The surface our binder covers is a helical patch on a DUF7344 domain-containing protein from Halostella, lined with arginines, histidines and smaller side chains. The binder is a 90-residue minibinder that meets it with its second and third helices and the loop between them. Every structure here is computed, and every verdict on binding comes from assessing those models rather than from measurement.

Target sequence: MSQSTHAAEETGPETLTEDERHRLLSAPQRRFALDALADRTVPLGVEELAAAVAAPPDSGTADGRTVRRTATALHHNHLPAMDDAGVIDYDAEANAIESCNVCPAALLD

Starting binder: QTPLEFLKELRSVLNSMPEVKGKAAFASYIQDLIKLEEEAEEAGEEEELTEEEILILLSLIRDMMKDAFPENPEAIRILMNIIINFMASR

Folding the sequences together gives this model.
Amino acid sequence: MSQSTHAAEETGPETLTEDERHRLLSAPQRRFALDALADRTVPLGVEELAAAVAAPPDSGTADGRTVRRTATALHHNHLPAMDDAGVIDYDAEANAIESCNVCPAALLD
Amino acid sequence: QTPLEFLKELRSVLNSMPEVKGKAAFASYIQDLIKLEEEAEEAGEEEELTEEEILILLSLIRDMMKDAFPENPEAIRILMNIIINFMASR
């Protein structure tokens, strides 16, 4: 009778379930995007985020077509998935992340 | 099979499908990738699809399958086979 539901106690109303977190973190580009968001303020344009994701600190700058391919992946897949999970508010018409509703660094742990 | 030929084959099968949830998102992604591959070809370059891009294509098919499976199982299988054959040919 005294058993508790661990998922309910650990997720709170403003955080993800462990299953949702796992799904989001399964894509490397989503992990890179969260890392980049942790160091930046919103609103943030998708092109600026894509440049950060495409060129990690140790690899220099990515070429323009690589940045555009990364922006395309963010726009059509990753940012909508993060928005659906409640991590961000993504304005697809403006191509901008308007808010980040979960601490990105805490999510990456 | 070139990345451009592969993407155009996916687009062709997708266009033959009735409207289902997720079709528009998948088609939009494919069209943007086609545009990028065409630009690379015009510049005399050959750009391969990344593993990340392949995984996105598979994810979009999976999302579409959740809503289209009872009515479009053959189209979904064809899309998956196109991707699998492309990966095997690389």

At each step, a script makes substitutions in the template, meaning the best design so far, and the variant is compared with that template. Substitutions are always in the binder.

## Step 1: Position 36

Is predicted binding gained or reduced with Leu36Ile?

Result: Gained. In the binder's second helix, Leu36 rests against the target's Arg68 and Arg69. Isoleucine keeps both and also reaches Arg65. Arginine has a hydrocarbon stem beneath its charged tip, and branching closer to the backbone may fit these stems better. Ile36 joins the template.

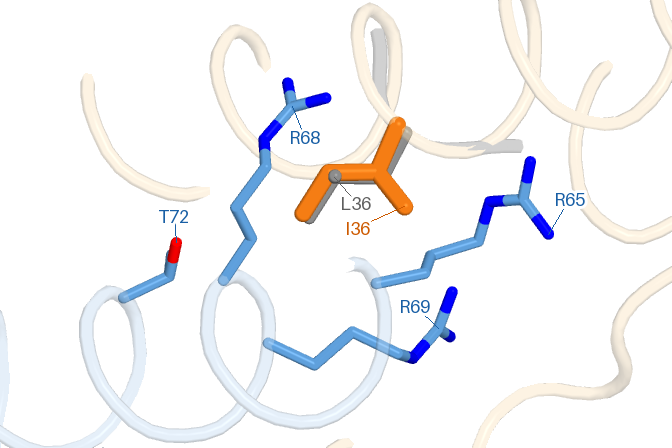
Leu36Ile beside target Arg65, Arg68, Arg69 and Thr72, with the old side chain in gray, the new one in orange and target residues in blue. The close-ups each come from a single predicted structure, whose polar contacts are dashed; some don't hold up in repeat predictions, and the text doesn't count them.

## Step 2: Position 29

Does the Tyr29Phe variant gain or lose predicted affinity relative to the template?

Result: Neither. Both rings, projecting from the second helix, lie against the target's Thr72 and His76, so tyrosine's hydroxyl seems dispensable. Contacts around target Arg65 reshuffle with no clear net effect, and the template keeps Tyr29.

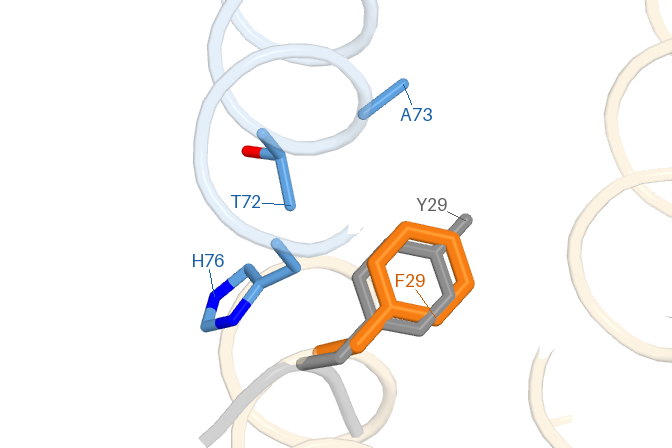
Tyr29Phe with target Thr72, Ala73 and His76.

## Step 3: Position 29 again

True or false: Tyr29Pro is predicted to cost the binder some of its binding.

Result: True, binding is lost in the model. Proline still touches the target's His76 but no longer reaches Thr72, which binder Leu33 picks up instead. Proline also lacks the backbone NH that a helix uses for hydrogen bonding, so lost coverage and helix strain may both contribute.

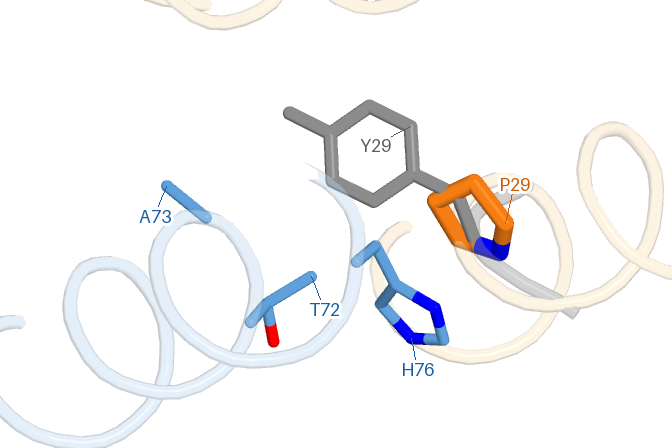
Tyr29Pro with target Thr72, Ala73 and His76.

## Step 4: Position 60

Is Leu60Phe deleterious to predicted binding?

Result: No; it is advantageous. Leu60, in the third helix, only grazes the target's His76, whereas phenylalanine settles against it. The longer, flatter side chain probably closes a gap, giving that histidine an aromatic neighbor from each binder helix. Phe60 is carried forward.

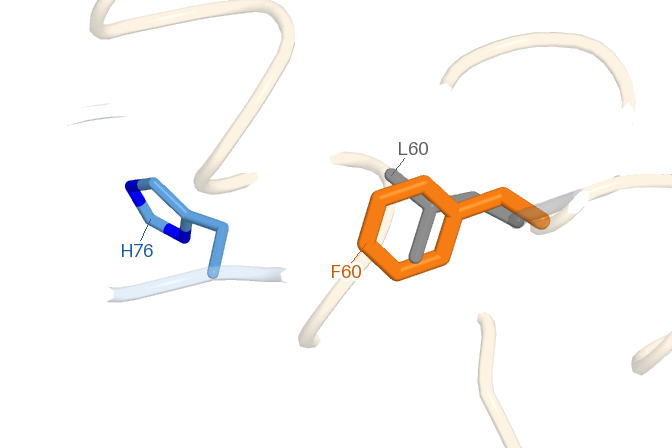
Leu60Phe with target His76.

## Step 5: Position 68

Is modelled binding gained or reduced with Ala68Gly?

Result: Neither; it's essentially unchanged. This third-helix position makes no lasting contact with the target as either residue. Glycine generally makes helices less stable, but no penalty shows here. The template keeps Ala68.

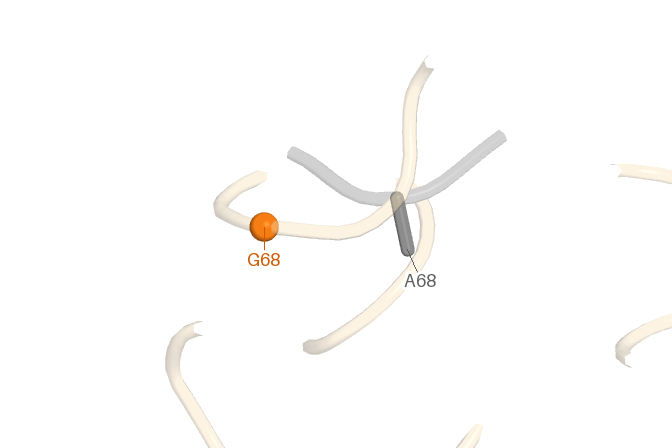
Ala68Gly, with no target residue close enough to draw.

## Step 6: Position 53

Would the Glu53Pro variant be expected to lose or gain affinity?

Result: It loses predicted affinity. Glu53, in the third helix, forms a salt bridge with the target's Arg69, and proline offers no replacement. The binder's loop suffers too: Glu47 lets go of Arg65, and the backbone of Glu48 loses its hydrogen bond to Arg69. The missing charge, a distorted helix or both could be responsible.

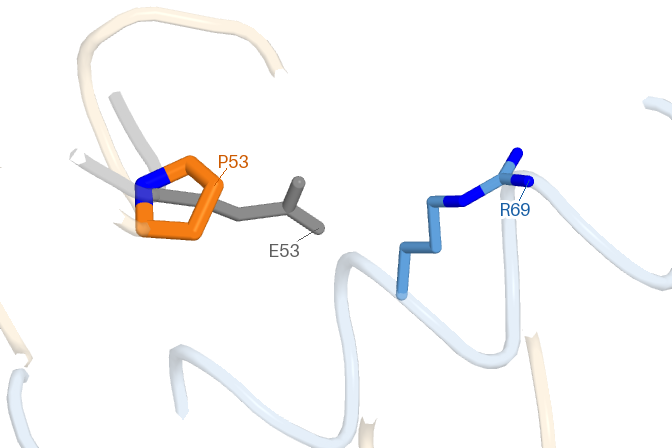
Glu53Pro with target Arg69.

## Step 7: Positions 29 and 52

True or false: Tyr29Phe together with Glu52Asp would weaken predicted binding.

Result: False; the model gains binding. Phe29 covers the target's Thr72 and His76 as tyrosine did, and the shorter Asp52, in the third helix, stays against target Gln29. The new contacts appear elsewhere: binder Leu55 meets Pro28, and Phe60 extends to Asn77. The third helix may be seating more closely.

Tyr29Phe was neutral alone, but that was before Phe60 arrived, so we cannot assign the gain to either substitution. Both enter the template.

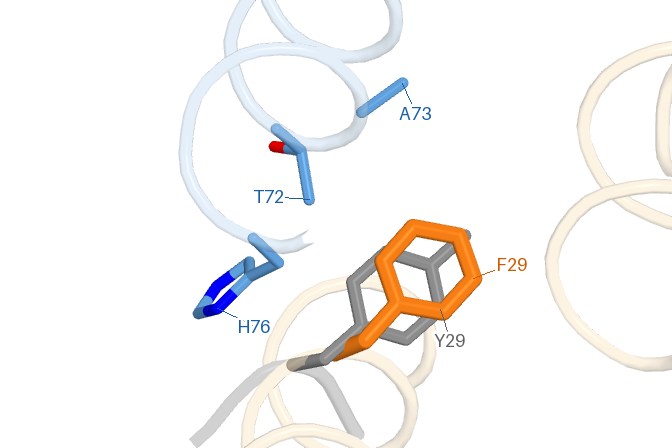
Tyr29Phe with target Thr72, Ala73 and His76.

## Step 8: Positions 29 and 43

Is the combination of Phe29Asn and Ala43Tyr deleterious to modelled binding?

Result: Yes, severely. The prediction finds no reliable placement for the binder, so there are no new contacts to interpret. Small, polar asparagine replaces the ring over the target's Thr72 and His76, while bulky tyrosine replaces a second-helix alanine that just brushes Arg65. Either could be at fault.

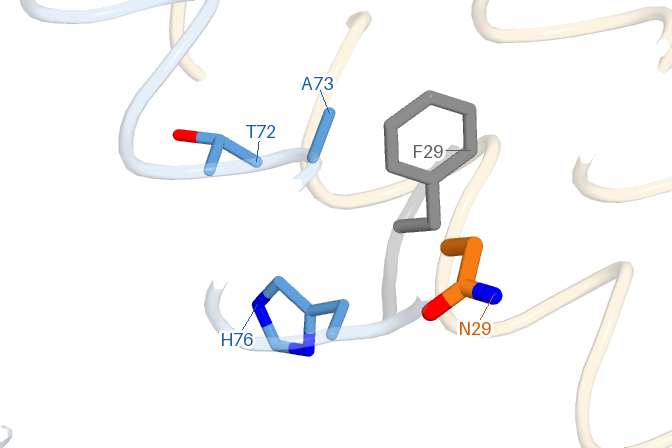
Phe29Asn with target Thr72, Ala73 and His76.

## Step 9: Back to position 60

Is predicted binding gained or reduced with Phe60Leu?

Result: Greatly reduced. Leucine gives up the target's His76 and Asn77 and touches Ala73 instead, as the binder shifts position. Binder Ile36, Glu45 and Glu47 all lose contacts with Arg65, and Glu47 ends up near the like-charged target Asp63. Together with step 4, this suggests that the ring helps hold the whole binder in place.

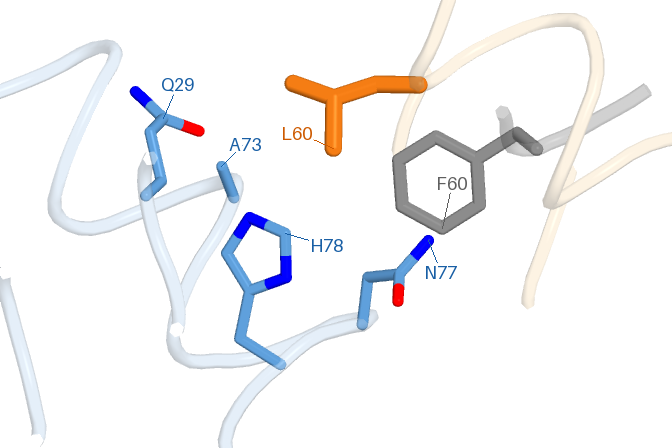
Phe60Leu with target Gln29, Ala73, Asn77 and His78, the old binder overlaid on the new pose.

## Step 10: Threonine at 29

Does the Phe29Thr variant lose or gain computed affinity against the template?

Result: It loses a great deal. Threonine retains the target's His76 but falls short of Thr72. The binder shifts, and its Glu47 loses the salt bridges to Arg65 and Arg69. New contacts from binder Leu33, Glu37 and Ala40 evidently do not compensate for replacing a broad ring with a short, polar side chain.

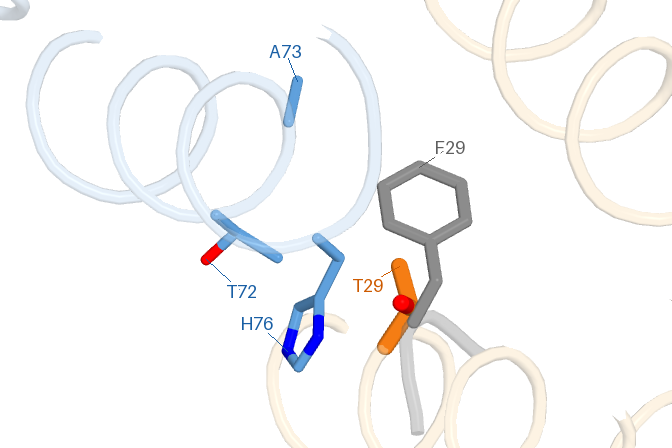
Phe29Thr with target Thr72, Ala73 and His76.

## Step 11: Position 49

True or false: Leu49Gly would cost the binder some predicted affinity.

Result: True, modelled binding is lost. Leu49 sits in the connecting loop and only skims the target's Arg69, so glycine removes little direct contact. Yet the binder moves, and its Ile36 and Glu47 come away from Arg65. Leucine may be bracing a loop that glycine leaves too flexible.

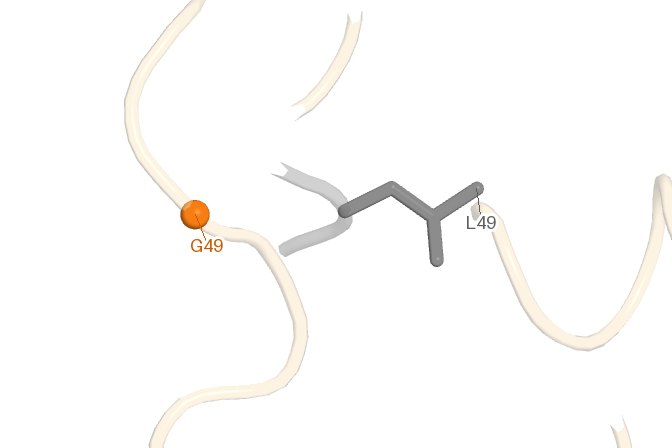
Leu49Gly, with the old binder overlaid on the new pose and no target residue close enough to draw.

## Step 12: Positions 37 and 39

Are Glu37Arg and Glu39Phe, made together, deleterious to predicted binding?

Result: Yes, strongly so. These second-helix glutamates form salt bridges with the target, Glu37 to Arg69 and Glu39 to Arg68. Neither replacement keeps a stable contact, and binder Glu53 loses its bridge to Arg69 as well. Removing acids and adding a positive charge probably suits this arginine-rich patch poorly, though each substitution's share is unknown.

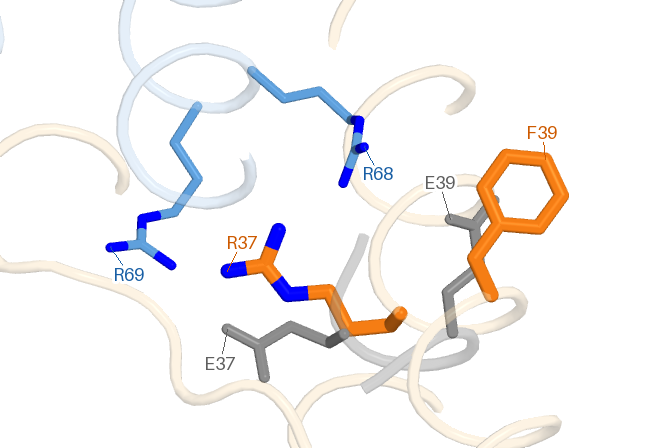
Glu37Arg and Glu39Phe with target Arg68 and Arg69.

## Step 13: Position 52

Is computed binding gained or reduced with Asp52Leu?

Result: Reduced. Leucine keeps the contact with the target's Gln29 and adds Pro28, but binder Leu55 loses its own hold on that proline. The contact has changed hands, which does not by itself explain the drop. An acidic side chain may simply suit this polar neighborhood better.

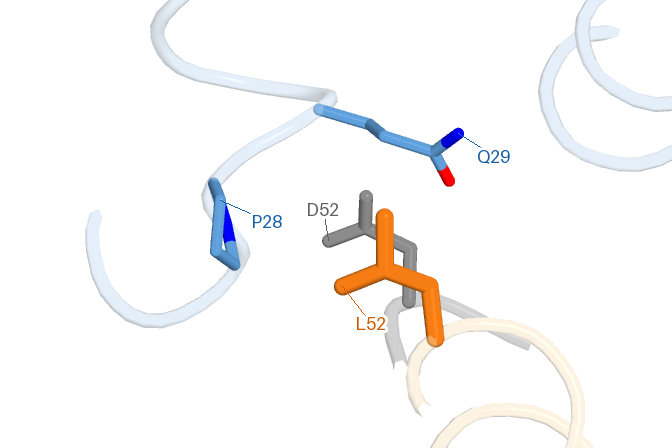
Asp52Leu with target Pro28 and Gln29.

## Step 14: Positions 39 and 56

With Glu39Arg and Ile56Tyr, does the binder lose or gain predicted affinity?

Result: It loses heavily. Arg39 puts a like charge where there was a salt bridge to the target's Arg68. In the third helix, Ile56 nestles among target Ala73, Asn77 and His78, and tyrosine trades all of them for a hydrogen bond to Gln29. The binder shifts, pulling Asp52 and Leu55 off their partners. Repulsion and excess bulk are both plausible causes.

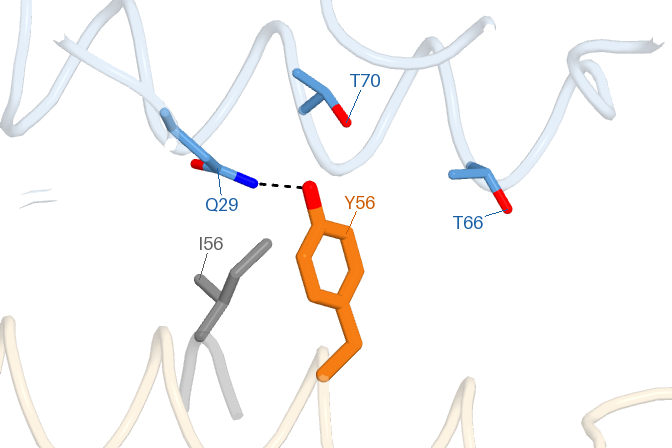
Ile56Tyr with target Gln29, Thr66 and Thr70, the old binder overlaid on the new pose.

## Step 15: Valine at 29

True or false: Phe29Val is expected to weaken binding.

Result: True, and the predicted loss is large. Valine touches the target's His76 but misses Thr72, and binder Asp52, Leu55 and Ile56 lose their contacts with Gln29, Pro28 and His78, respectively. Valine is a nonpolar counterpart of threonine, so their similar outcomes point to size and shape more than polarity.

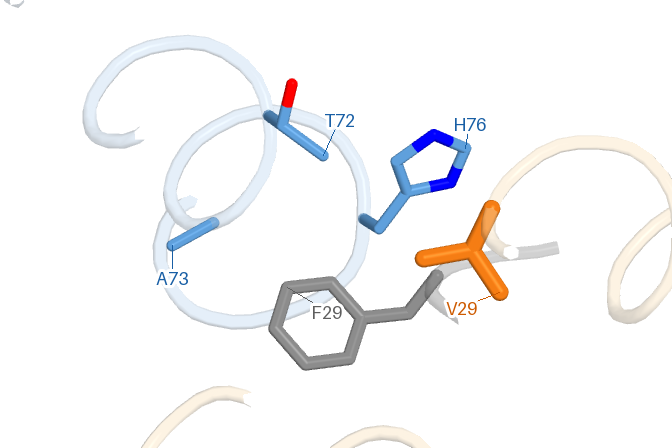
Phe29Val with target Thr72, Ala73 and His76.

## Step 16: Positions 39 and 49

Is pairing Glu39Arg with Leu49Gln deleterious to modelled binding?

Result: Yes, highly deleterious. Unlike leucine, Gln49 hydrogen-bonds to the target's Arg65 and Arg69, but Arg39 forfeits the salt bridge to Arg68. In the shifted pose, binder Glu45 and Glu47 lose their bridges to Arg65 and Arg69, respectively, and Glu53 approaches the negatively charged target Asp63. New hydrogen bonds apparently cannot offset these changes, although neither substitution is tested alone.

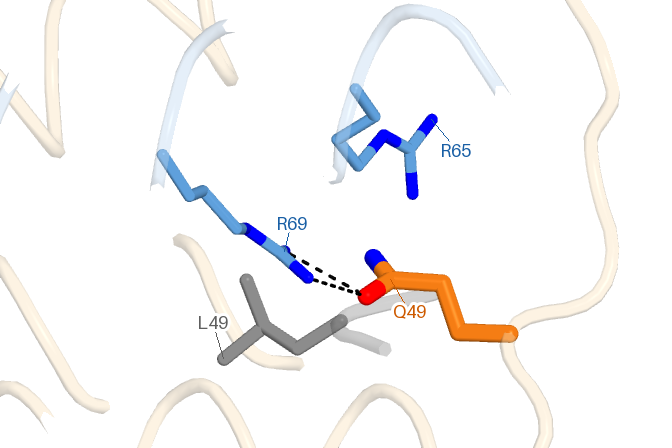
Leu49Gln with target Arg65 and Arg69, the old binder overlaid on the new pose.

## Step 17: Positions 36 and 43

Is predicted binding gained or reduced with Ile36Phe plus Ala43Leu?

Result: Sharply reduced. Phe36 stays on the target's Arg68 and Arg69 but misses Arg65, and Leu43 loses alanine's faint touch on that same residue. These modest contact changes do not account for so large a drop. Added bulk at either position may fit badly.

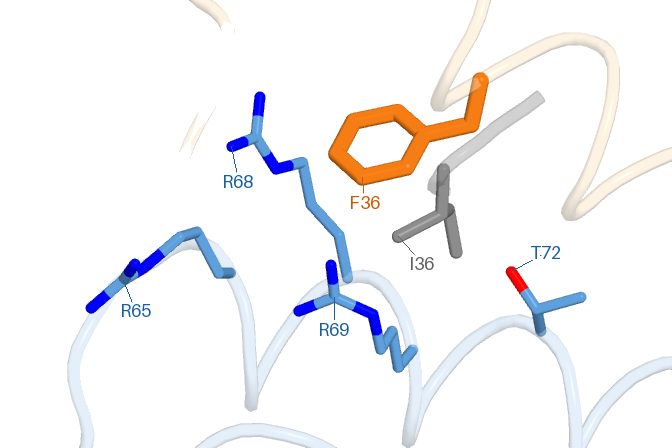
Ile36Phe with target Arg65, Arg68, Arg69 and Thr72.

## Step 18: Leucine at 29

Does the Phe29Leu variant lose or gain affinity in the prediction?

Result: It loses affinity, though less than the valine or threonine variants. Leucine also holds the target's His76 without Thr72. Along the binder's third helix, Leu55 leaves Pro28, Ile56 leaves His78, and Ser59 loses its hydrogen bond to Asn77. A longer aliphatic side chain seems to be only a partial stand-in for the ring.

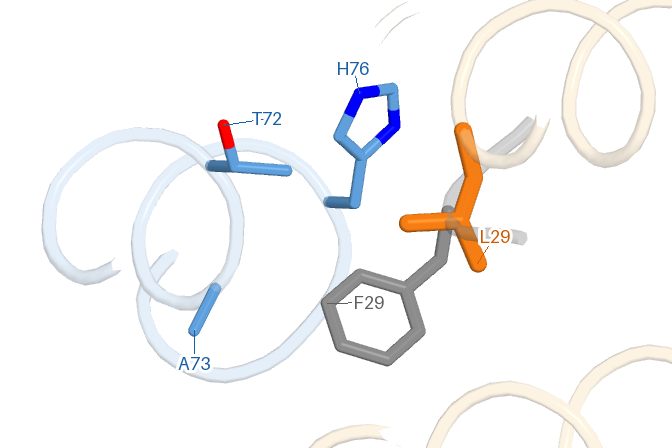
Phe29Leu with target Thr72, Ala73 and His76.

## What this target wants

The best design is the template from step 7, carrying Tyr29Phe, Leu36Ile, Glu52Asp and Leu60Phe. It is predicted to bind far better than the starting design, and its interface is modelled with confidence.

Final binder: QTPLEFLKELRSVLNSMPEVKGKAAFASFIQDLIKIEEEAEEAGEEEELTEDEILILLSFIRDMMKDAFPENPEAIRILMNIIINFMASR

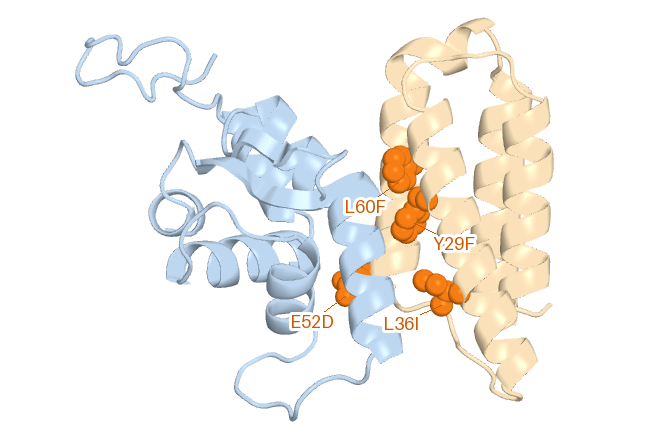
The final complex, with the target in pale blue, the binder in pale orange and side chains that differ from the start as orange spheres.

Around the target's His76, the predictions favor aromatic rings at binder positions 29 and 60. Phenylalanine or tyrosine at 29 spans Thr72 and His76, while phenylalanine at 60 covers His76 and Asn77. Binder Asp32 and Ser59 add hydrogen bonds to His76 and Asn77, respectively, though neither is varied here.

Around the target's Arg65, Arg68 and Arg69, they favor isoleucine at binder position 36, surrounded by glutamates at 37, 39, 45, 47 and 53. The case for individual acids is less direct, since each is either untested, changed alongside another residue or replaced by proline. Elsewhere, the favored binder keeps Ile56 against Ala73, Asn77 and His78, Asp52 by Gln29, Leu55 on Pro28, and Leu49 in the loop.

The models argue against smaller side chains at 29 or 60, proline in the interface helices, glycine at 49 and leucine at 52. More tentatively, because the evidence comes from paired substitutions, they disfavor positive charges facing the arginines and extra bulk at 36, 43 or 56.